Fitting a nanobody to a SWIM zinc finger family protein

This site asks a binder to cover nonpolar surface while accommodating the charges around it. The target, a SWIM zinc finger family protein from a Chloroflexota bacterium, presents helical alanines and isoleucines bordered by a glutamate and several arginines. Burying hydrocarbon is generally favorable, but taking water away from a charge is costly unless a polar partner replaces it.

Target sequence: MASKDNRNPVAREVKAITLANTGAVEIKAGFALVASGTKNGVTYRVTRDRCTCPDATYRGGRCCHQIAAAIVCARIRRQRCEQHVSGVA

Starting nanobody: QVQLVQSGGGLVQAGGSLRLSCAASVRSSSILFMGWYRQAPGKQRELVADILSAGYTYYADSGKGRFTISRDNAKNTVYLQMNRLKPEDTAVYYCHADDYLFGGDEAWGQGTQVTVSS

In silico complex, binder last:
């Protein structure tokens, strides 16, 4: 039985925000590593279209780990823009 | 390719209100981030607000407390309600869509002028 968080879009975003705010997301070149919110010591690999978590195996939609990675990526881009004065990409 | 078509904008006196709209060519619920940027003369384009597909919002400090972003999935549209407008809000406002995931498809609206007279 899928958890309520995995099926409810609002709850999924709340869980994703928590992951992003608690340091669960590590951005790499072309993918992210996202710590499980429920399983201690478990980490999932996130790409644009996929996540290795059990909930994302059969879906083309976004799981909470993909949303969390996107939130962190957005924050990084925003921080670069706020600091940008020299034209360095 | 996502296309974003903006409406709204114009000239308003300080203290007034405007509502900007932006319609997406695909179901807006399939786009993770939608939002608004602005660019004032002589300044760089800056984020104003964005909103996740299920409704989580972020506001830049310049408009926080005065601006409200929302989405209407039935109309594939995102809105920016701007209240208590100030002359420093004068800018071209751009609708923006992005998933921010590795190789994502960023899209921009055509821009609309907002002019706030004192």
């Amino acid at each position: 039985m899928a958890s309520k968080d995995n099926r409810n879009p609002v709850a999924r975003e709340v869980k994703a925000i928590t992951l992003a705010n608690t340091g669960a997301v590590e951005i790499k070149a072309g993918f992210a590593l996202v710590a499980s919110g429920t399983k201690n010591g478990v980490t999932y690999r996130v790409t644009r279209d996929r996540c290795t978590c059990p909930d994302a195996t059969y879906r083309g939609g976004r799981c909470c780990h993909q949303i969390a990675a996107a939130i962190v990526c957005a924050r990084i881009r925003r921080q670069r823009c706020e600091q940008h004065v020299s034209g360095v990409a | 390719q996502v296309q974003l078509v903006q409406s709204g904008g114009g000239l308003v006196q300080a203290g007034g209100s405007l509502r900007l709209s932006c319609a997406a060519s695909v179901r807006s619920s399939s786009i993770l981030f939608m939002g608004w940027y602005r660019q004032a003369p002589g300044k760089q384009r800056e984020l104003v607000a964005d909103i996740l597909s299920a409704g989580y919002t972020y506001y830049a400090d310049s408009g926080k407390g005065r601006f409200t972003i929302s989405r209407d999935n039935a109309k594939n549209t995102v809105y920016l309600q701007m209240n208590r407008l100030k002359p420093e809000d004068t800018a071209v406002y751009y609708c923006h869509a992005d998933d921010y995931l590795f190789g994502g498809d960023e899209a921009w609206g055509q821009g609309t002028q907002v002019t706030v007279s004192s």

All structures and outcomes here are computed, and none has been checked by experiment. Numbering runs sequentially along each chain and follows no antibody scheme. Edits are always in the binder, which approaches the target through its loops CDR1, CDR2 and CDR3 and part of its framework. The starting design is the first running best.

1. The binder bearing L32V, G55D and Y58E is predicted to engage the target far less tightly than the running best does. Originally, CDR1 Leu32 rests on target Ile67, while in CDR2 the Gly55 backbone hydrogen-bonds to target Glu13 and Tyr58 lies against target Arg78. The candidate has no reliable placement. Putting aspartate near the glutamate may cause repulsion, though shortening the leucine or removing the ring could also matter.

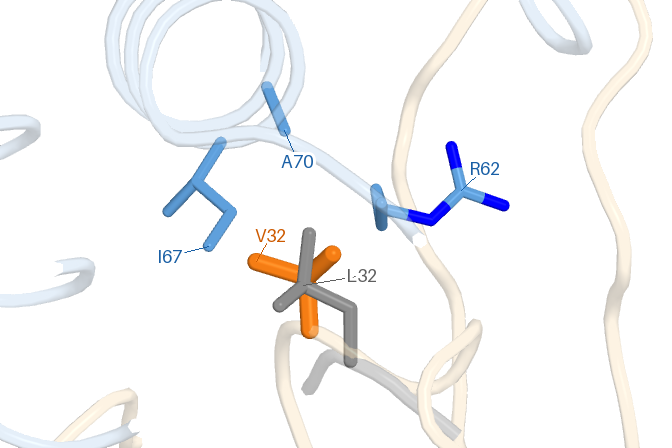
L32V near target Arg62, Ile67 and Ala70, with the old side chain gray, the new one orange and target residues blue. These views use one predicted model apiece and draw its polar contacts as dashes; some don't hold up in repeat predictions, and the text doesn't count them.

2. Carrying S53L and G55L, the binder is predicted to bind better than the running best. In CDR2, position 53 trades hydrogen bonds to target Glu13 for packing against target Ile67. Leu55 keeps its backbone bond and covers target Val10 and Glu13, where binder Ala54 stops packing. Added nonpolar burial plausibly outweighs the lost bonds. Both edits are carried forward.

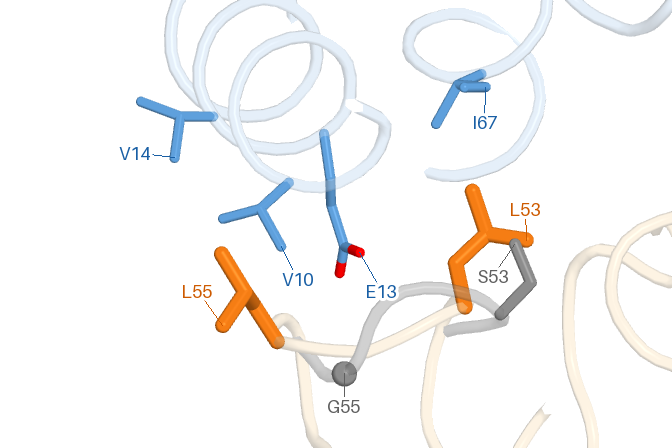
G55L and S53L beside target Val10, Glu13, Val14 and Ile67.

3. Y58L with G104N: essentially no change in predicted binding. Leucine at CDR2 position 58 leans on target Arg78 as tyrosine did, suggesting that the ring is dispensable. In CDR3, Gly104 only grazes target Arg48, and asparagine finds no lasting partner. A new salt bridge from binder Asp105 to that arginine brings no net benefit, and the edits are dropped.

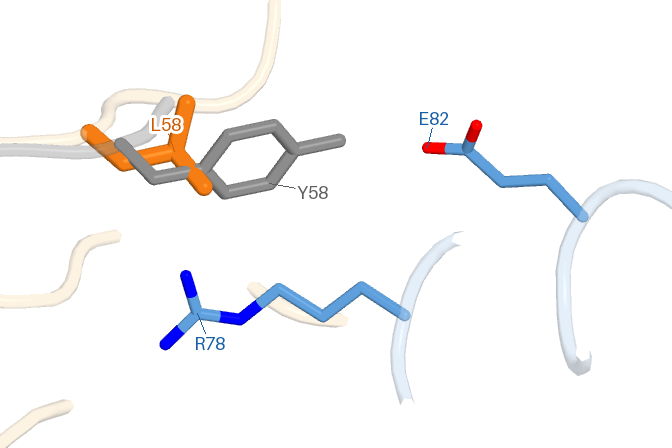
Y58L with target Arg78 and Glu82.

4. Together, D98Y, Y100I and F102N greatly weaken predicted binding to the target. These CDR3 edits remove the Asp98 charge that pairs with target Arg77, the Tyr100 ring over target Cys73, Ala74 and Arg77, and the Phe102 ring on a patch including target Phe31 and Ala32. No dependable bound arrangement emerges, and the losses cannot be weighed separately.

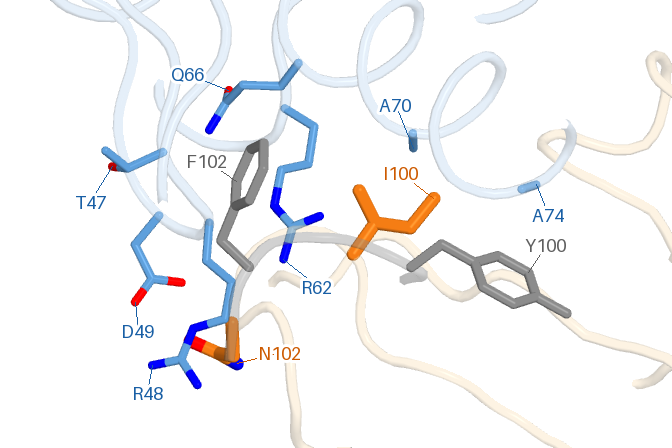
F102N and Y100I laid onto the earlier design's pose, near target Thr47, Arg48, Ala70 and Ala74.

5. The binder bearing S30N and D50G is expected to engage the target much less tightly than the running best does. CDR1 Ser30 hardly reaches target Arg62, whereas CDR2 Asp50 forms a salt bridge with target Arg78. Glycine removes that charge and loosens the backbone, which may be why the candidate cannot be placed with confidence.

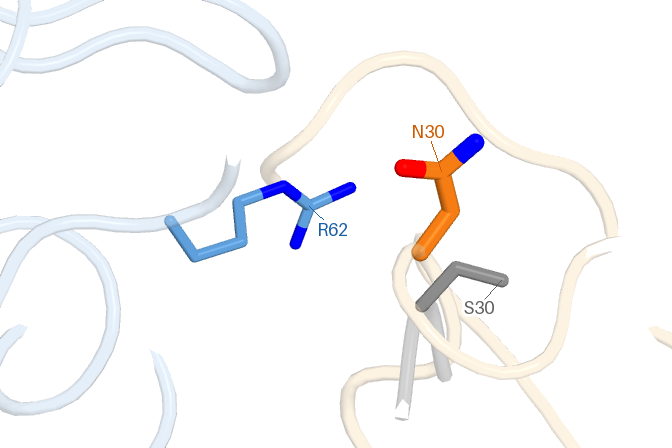
S30N laid onto the earlier design's pose, beside target Arg62.

6. Carrying Y56N and G104T, the binder is modelled as binding far worse than the running best. CDR2 Tyr56 covers target Ile17 and Ile71 and hydrogen-bonds to target Glu13 and Arg75. Asparagine bonds to target Arg78 instead, and binder Phe33 and Leu52 slip off target isoleucines. CDR3 Thr104 holds no contact. The new hydrogen bonds apparently cannot repay the lost packing.

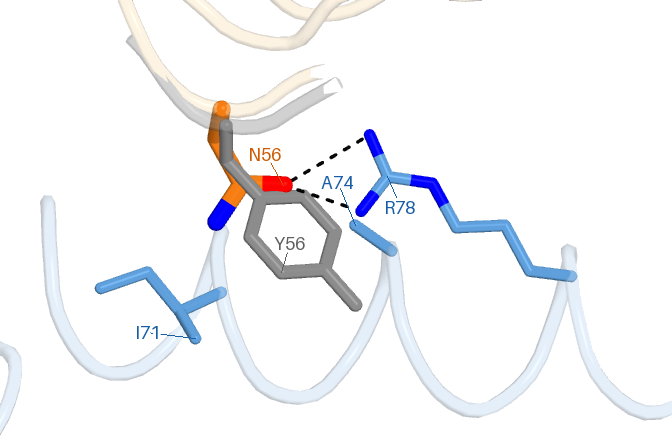
Y56N with target Ile71, Ala74 and Arg78, the old binder laid onto the new pose.

7. D50E, Y58F and E106L: about the same computed binding. In CDR2, Glu50 preserves the salt bridge to target Arg78 and Phe58 preserves the packing against it, so the chemistry changes little. In CDR3, Leu106 gives up a salt bridge to target Arg77, perhaps tolerably because binder Asp98 also pairs with that arginine. The running best stands.

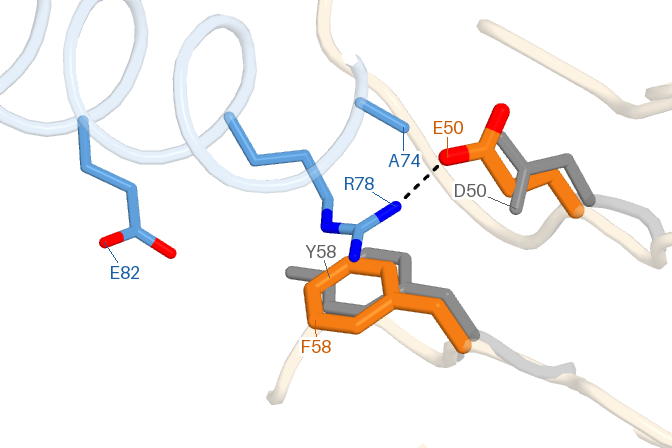
Y58F and D50E near target Ala74, Arg78 and Glu82.

8. The combination of L52F, Y56T and E106D sharply weakens modelled binding. CDR2 Leu52 fits among target Glu13, Ile67 and Ile71, where phenylalanine may be too bulky. Threonine lacks the reach of Tyr56 toward target Ile17 and Arg75, and CDR3 Asp106 shortens the acid facing target Arg77. With no convincing complex to inspect, each explanation is tentative.

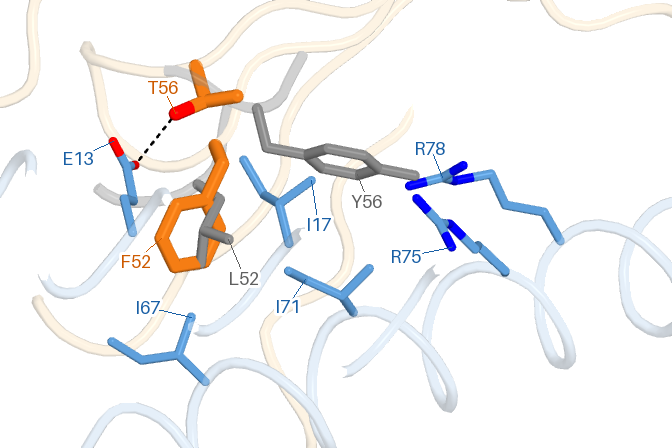
L52F and Y56T among target Glu13, Ile17, Ile67, Ile71, Arg75 and Arg78.

9. The binder bearing L55N and Y100M is predicted to hold the target far less tightly than the running best does. CDR2 Asn55 loses the leucine's packing on target Val10 and only brushes target Glu13. CDR3 Met100 merely skims target Cys73 and Arg77, suggesting that a flexible chain substitutes poorly for a flat ring. Both loops lose contact at once.

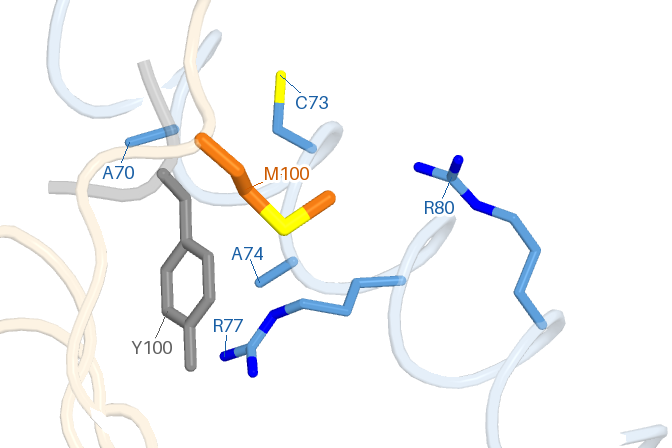
Y100M facing target Ala70, Cys73, Ala74, Arg77 and Arg80.

10. Carrying L53S and L101I, the binder is expected to bind much worse than the running best. Restoring CDR2 Ser53 recovers a hydrogen bond to target Glu13 but abandons target Ile67, and the backbones of binder Ala54 and Leu55 release the glutamate. In CDR3, Ile101 keeps target Arg48 and Ala70 but misses target Ala69, possibly because it branches closer to the backbone.

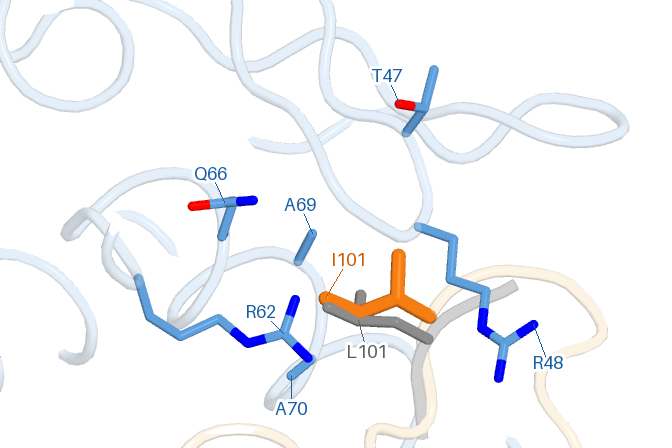
L101I with target Thr47, Arg48, Arg62, Gln66, Ala69 and Ala70.

11. L52F with Y100L: a far worse predicted binder. CDR2 gains bulk where Leu52 meets target Ile67 and Ile71, while CDR3 loses the ring lying over target Cys73, Ala74 and Arg77. No trustworthy placement results. Both replacements are hydrophobic, so shape seems to matter beyond nonpolar character alone.

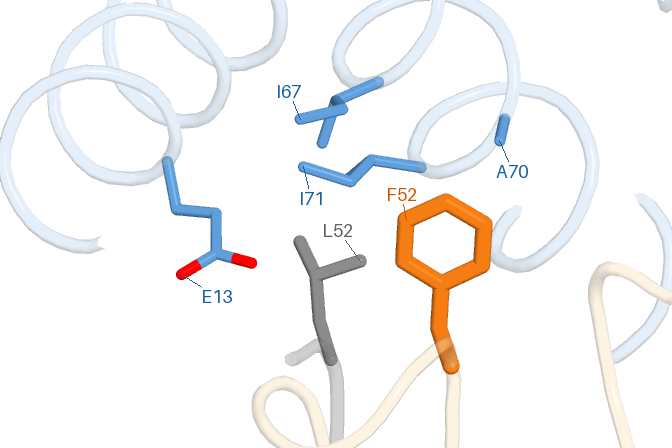
L52F near target Glu13, Ile67, Ala70 and Ile71.

12. Together, L52N, Y56L and Y100K severely weaken computed binding. In CDR2, an amide replaces the leucine against target Ile67 and Ile71, and Leu56 has no hydroxyl to offer target Arg75. CDR3 Lys100 would bring positive charge toward target Arg77. Any of these could explain why the candidate settles into no clear orientation.

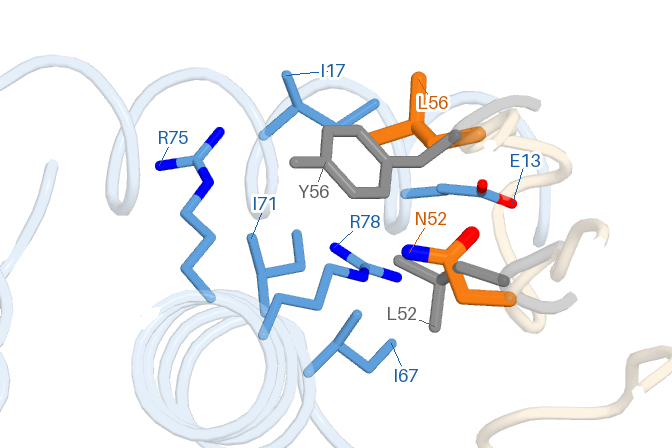
Y56L and L52N laid onto the earlier design's pose, near target Glu13, Ile17, Ile67, Ile71 and Arg75.

13. The binder bearing S30E, L55Y and L101F is modelled as engaging the target far less tightly than the running best does. CDR1 Glu30 gains a salt bridge to target Arg62, and CDR3 Phe101 spreads onto target Ala32, Val46, Thr47 and Cys73. In CDR2, however, Tyr55 lacks the backbone bond to target Glu13, and Leu53 leaves target Ile67. The larger rings may gain local contact at the expense of the overall fit.

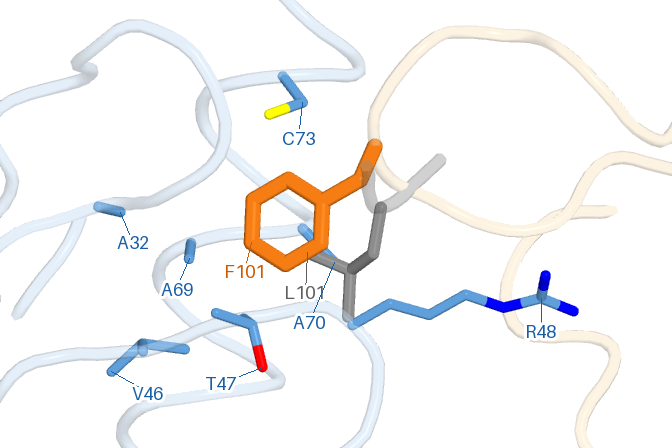
L101F among target Ala32, Val46, Thr47, Arg48, Ala69, Ala70 and Cys73.

14. Carrying S30D, Y58M and G103P, the binder is predicted to bind better than the running best. CDR1 Asp30 turns a glancing contact with target Arg62 into a salt bridge and a backbone hydrogen bond. CDR2 Met58 maintains packing on target Arg78. CDR3 Pro103 keeps the backbone bond to target Arg48 and adds packing there, perhaps also stiffening the loop, although binder Phe102 sheds some contacts. The credit cannot be divided, and all three edits are carried forward.

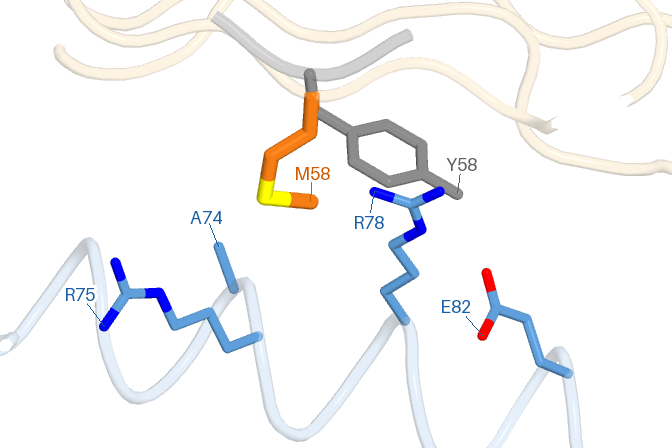
Y58M beside target Ala74, Arg75, Arg78 and Glu82.

15. Y56F, Y100N and G104A: a much worse binder in the prediction. CDR2 loses the hydroxyl that can bond to target Arg75, and CDR3 loses its ring against target Cys73, Ala74 and Arg77. The Gly104 backbone bonds to target Arg48 in the running best, an arrangement alanine might strain. The candidate's position is too uncertain to distinguish these causes.

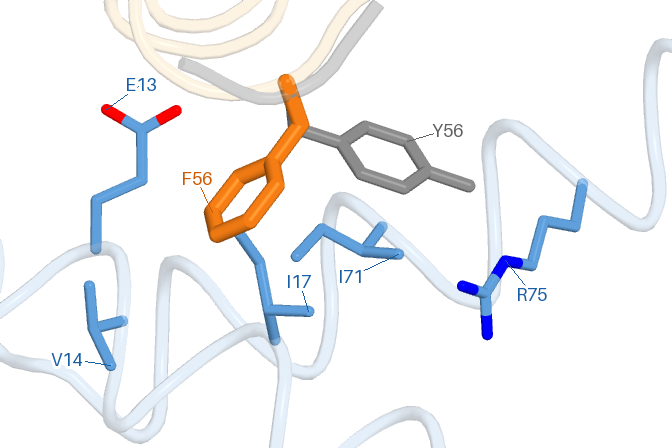
Y56F laid onto the earlier design's pose, with target Glu13, Val14, Ile17, Ile71 and Arg75.

16. Combining Y100F, L101I and P103G greatly weakens expected binding. Within CDR3, Phe100 retains the tyrosine's partners, but Ile101 loses target Thr47, Gln66 and Ala69. Gly103 and the neighboring backbone let go of target Arg48. The contacts point toward positions 101 and 103, without proving the missing hydroxyl harmless.

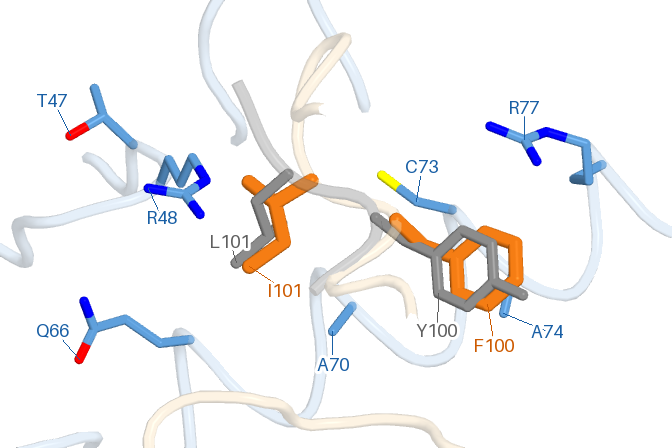
L101I and Y100F near target Thr47, Arg48, Gln66, Ala70, Cys73, Ala74 and Arg77.

17. The binder bearing L101V and P103G is predicted to engage the target much less tightly than the running best does. Where CDR3 Leu101 spans target Thr47, Arg48, Gln66, Ala69 and Ala70, the shorter valine just grazes target Cys73. With glycine replacing proline, the loop's backbone bonds to target Arg48 again disappear. Editing these two positions is thus costly even with binder Tyr100 retained.

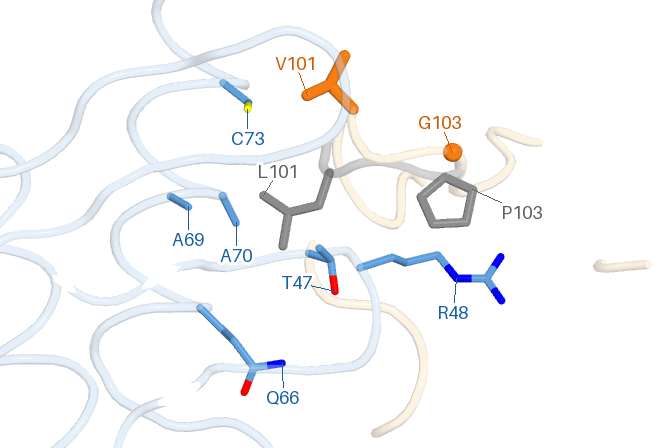
L101V and P103G with target Thr47, Arg48, Gln66, Ala69, Ala70 and Cys73.

18. Carrying D30L, F33I and Y100T, the binder is computed to bind far worse than the running best. CDR1 gives up its acid for target Arg62 and its ring over target Ala70, Ile71 and Ala74, while CDR3 loses the ring over target Cys73 and Arg77. No credible complex forms, perhaps because smaller branched side chains cover this helix poorly.

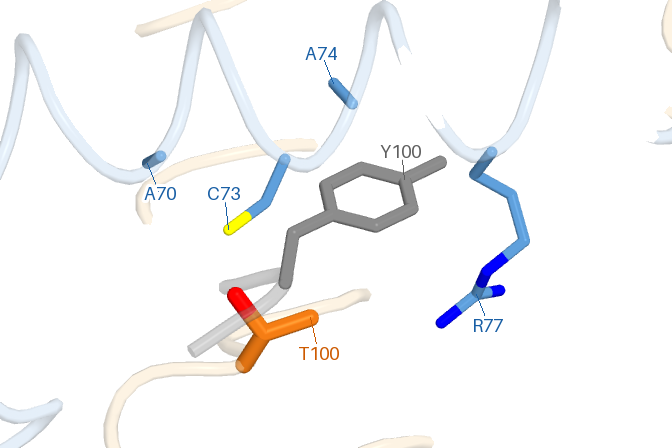
Y100T laid onto the earlier design's pose, facing target Ala70, Cys73, Ala74 and Arg77.

The best design overall is candidate 14, which differs from the start by S30D, S53L, G55L, Y58M and G103P. It is predicted to bind better than the start, with moderate confidence in the modelled interface.

Final sequence: QVQLVQSGGGLVQAGGSLRLSCAASVRSSDILFMGWYRQAPGKQRELVADILLALYTMYADSGKGRFTISRDNAKNTVYLQMNRLKPEDTAVYYCHADDYLFPGDEAWGQGTQVTVSS

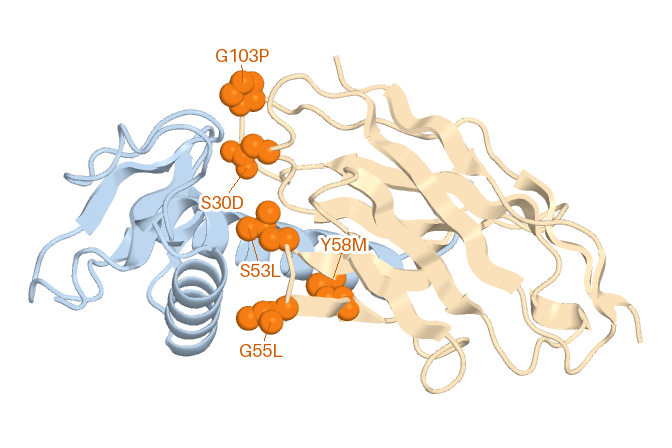
The final complex, with the target pale blue, the binder pale orange and side chains that differ from the start as orange spheres.

The predictions favor closely fitted nonpolar cover for the target helices. Binder Phe33 and Tyr100 lay rings along the stretch from target Ala70 to Arg77, and Tyr56 covers target Ile17 and Ile71 while bonding to target Arg75. Leucines suit binder positions 52, 53 and 55, although Leu53 shows no steady contact in the final model. Binder Leu101 reaches between the target's strand and helix.

Around this core, the predictions favor acids facing arginines: binder Asp30 and Asp99 for target Arg62, and binder Asp98 and the seemingly replaceable Glu106 for target Arg77. They also favor backbone hydrogen bonds from CDR2 to target Glu13, and from the segment around binder Pro103 to target Arg48. Binder position 58 is permissive, packing against target Arg78 as tyrosine, phenylalanine, leucine or methionine.

Changes to avoid in the binder include replacing Tyr56 or Tyr100, reshaping Leu52 or Leu101, removing the acid at 50 and returning Pro103 to glycine. Each was tried only alongside other edits, so these cautions are inferences about predicted binding.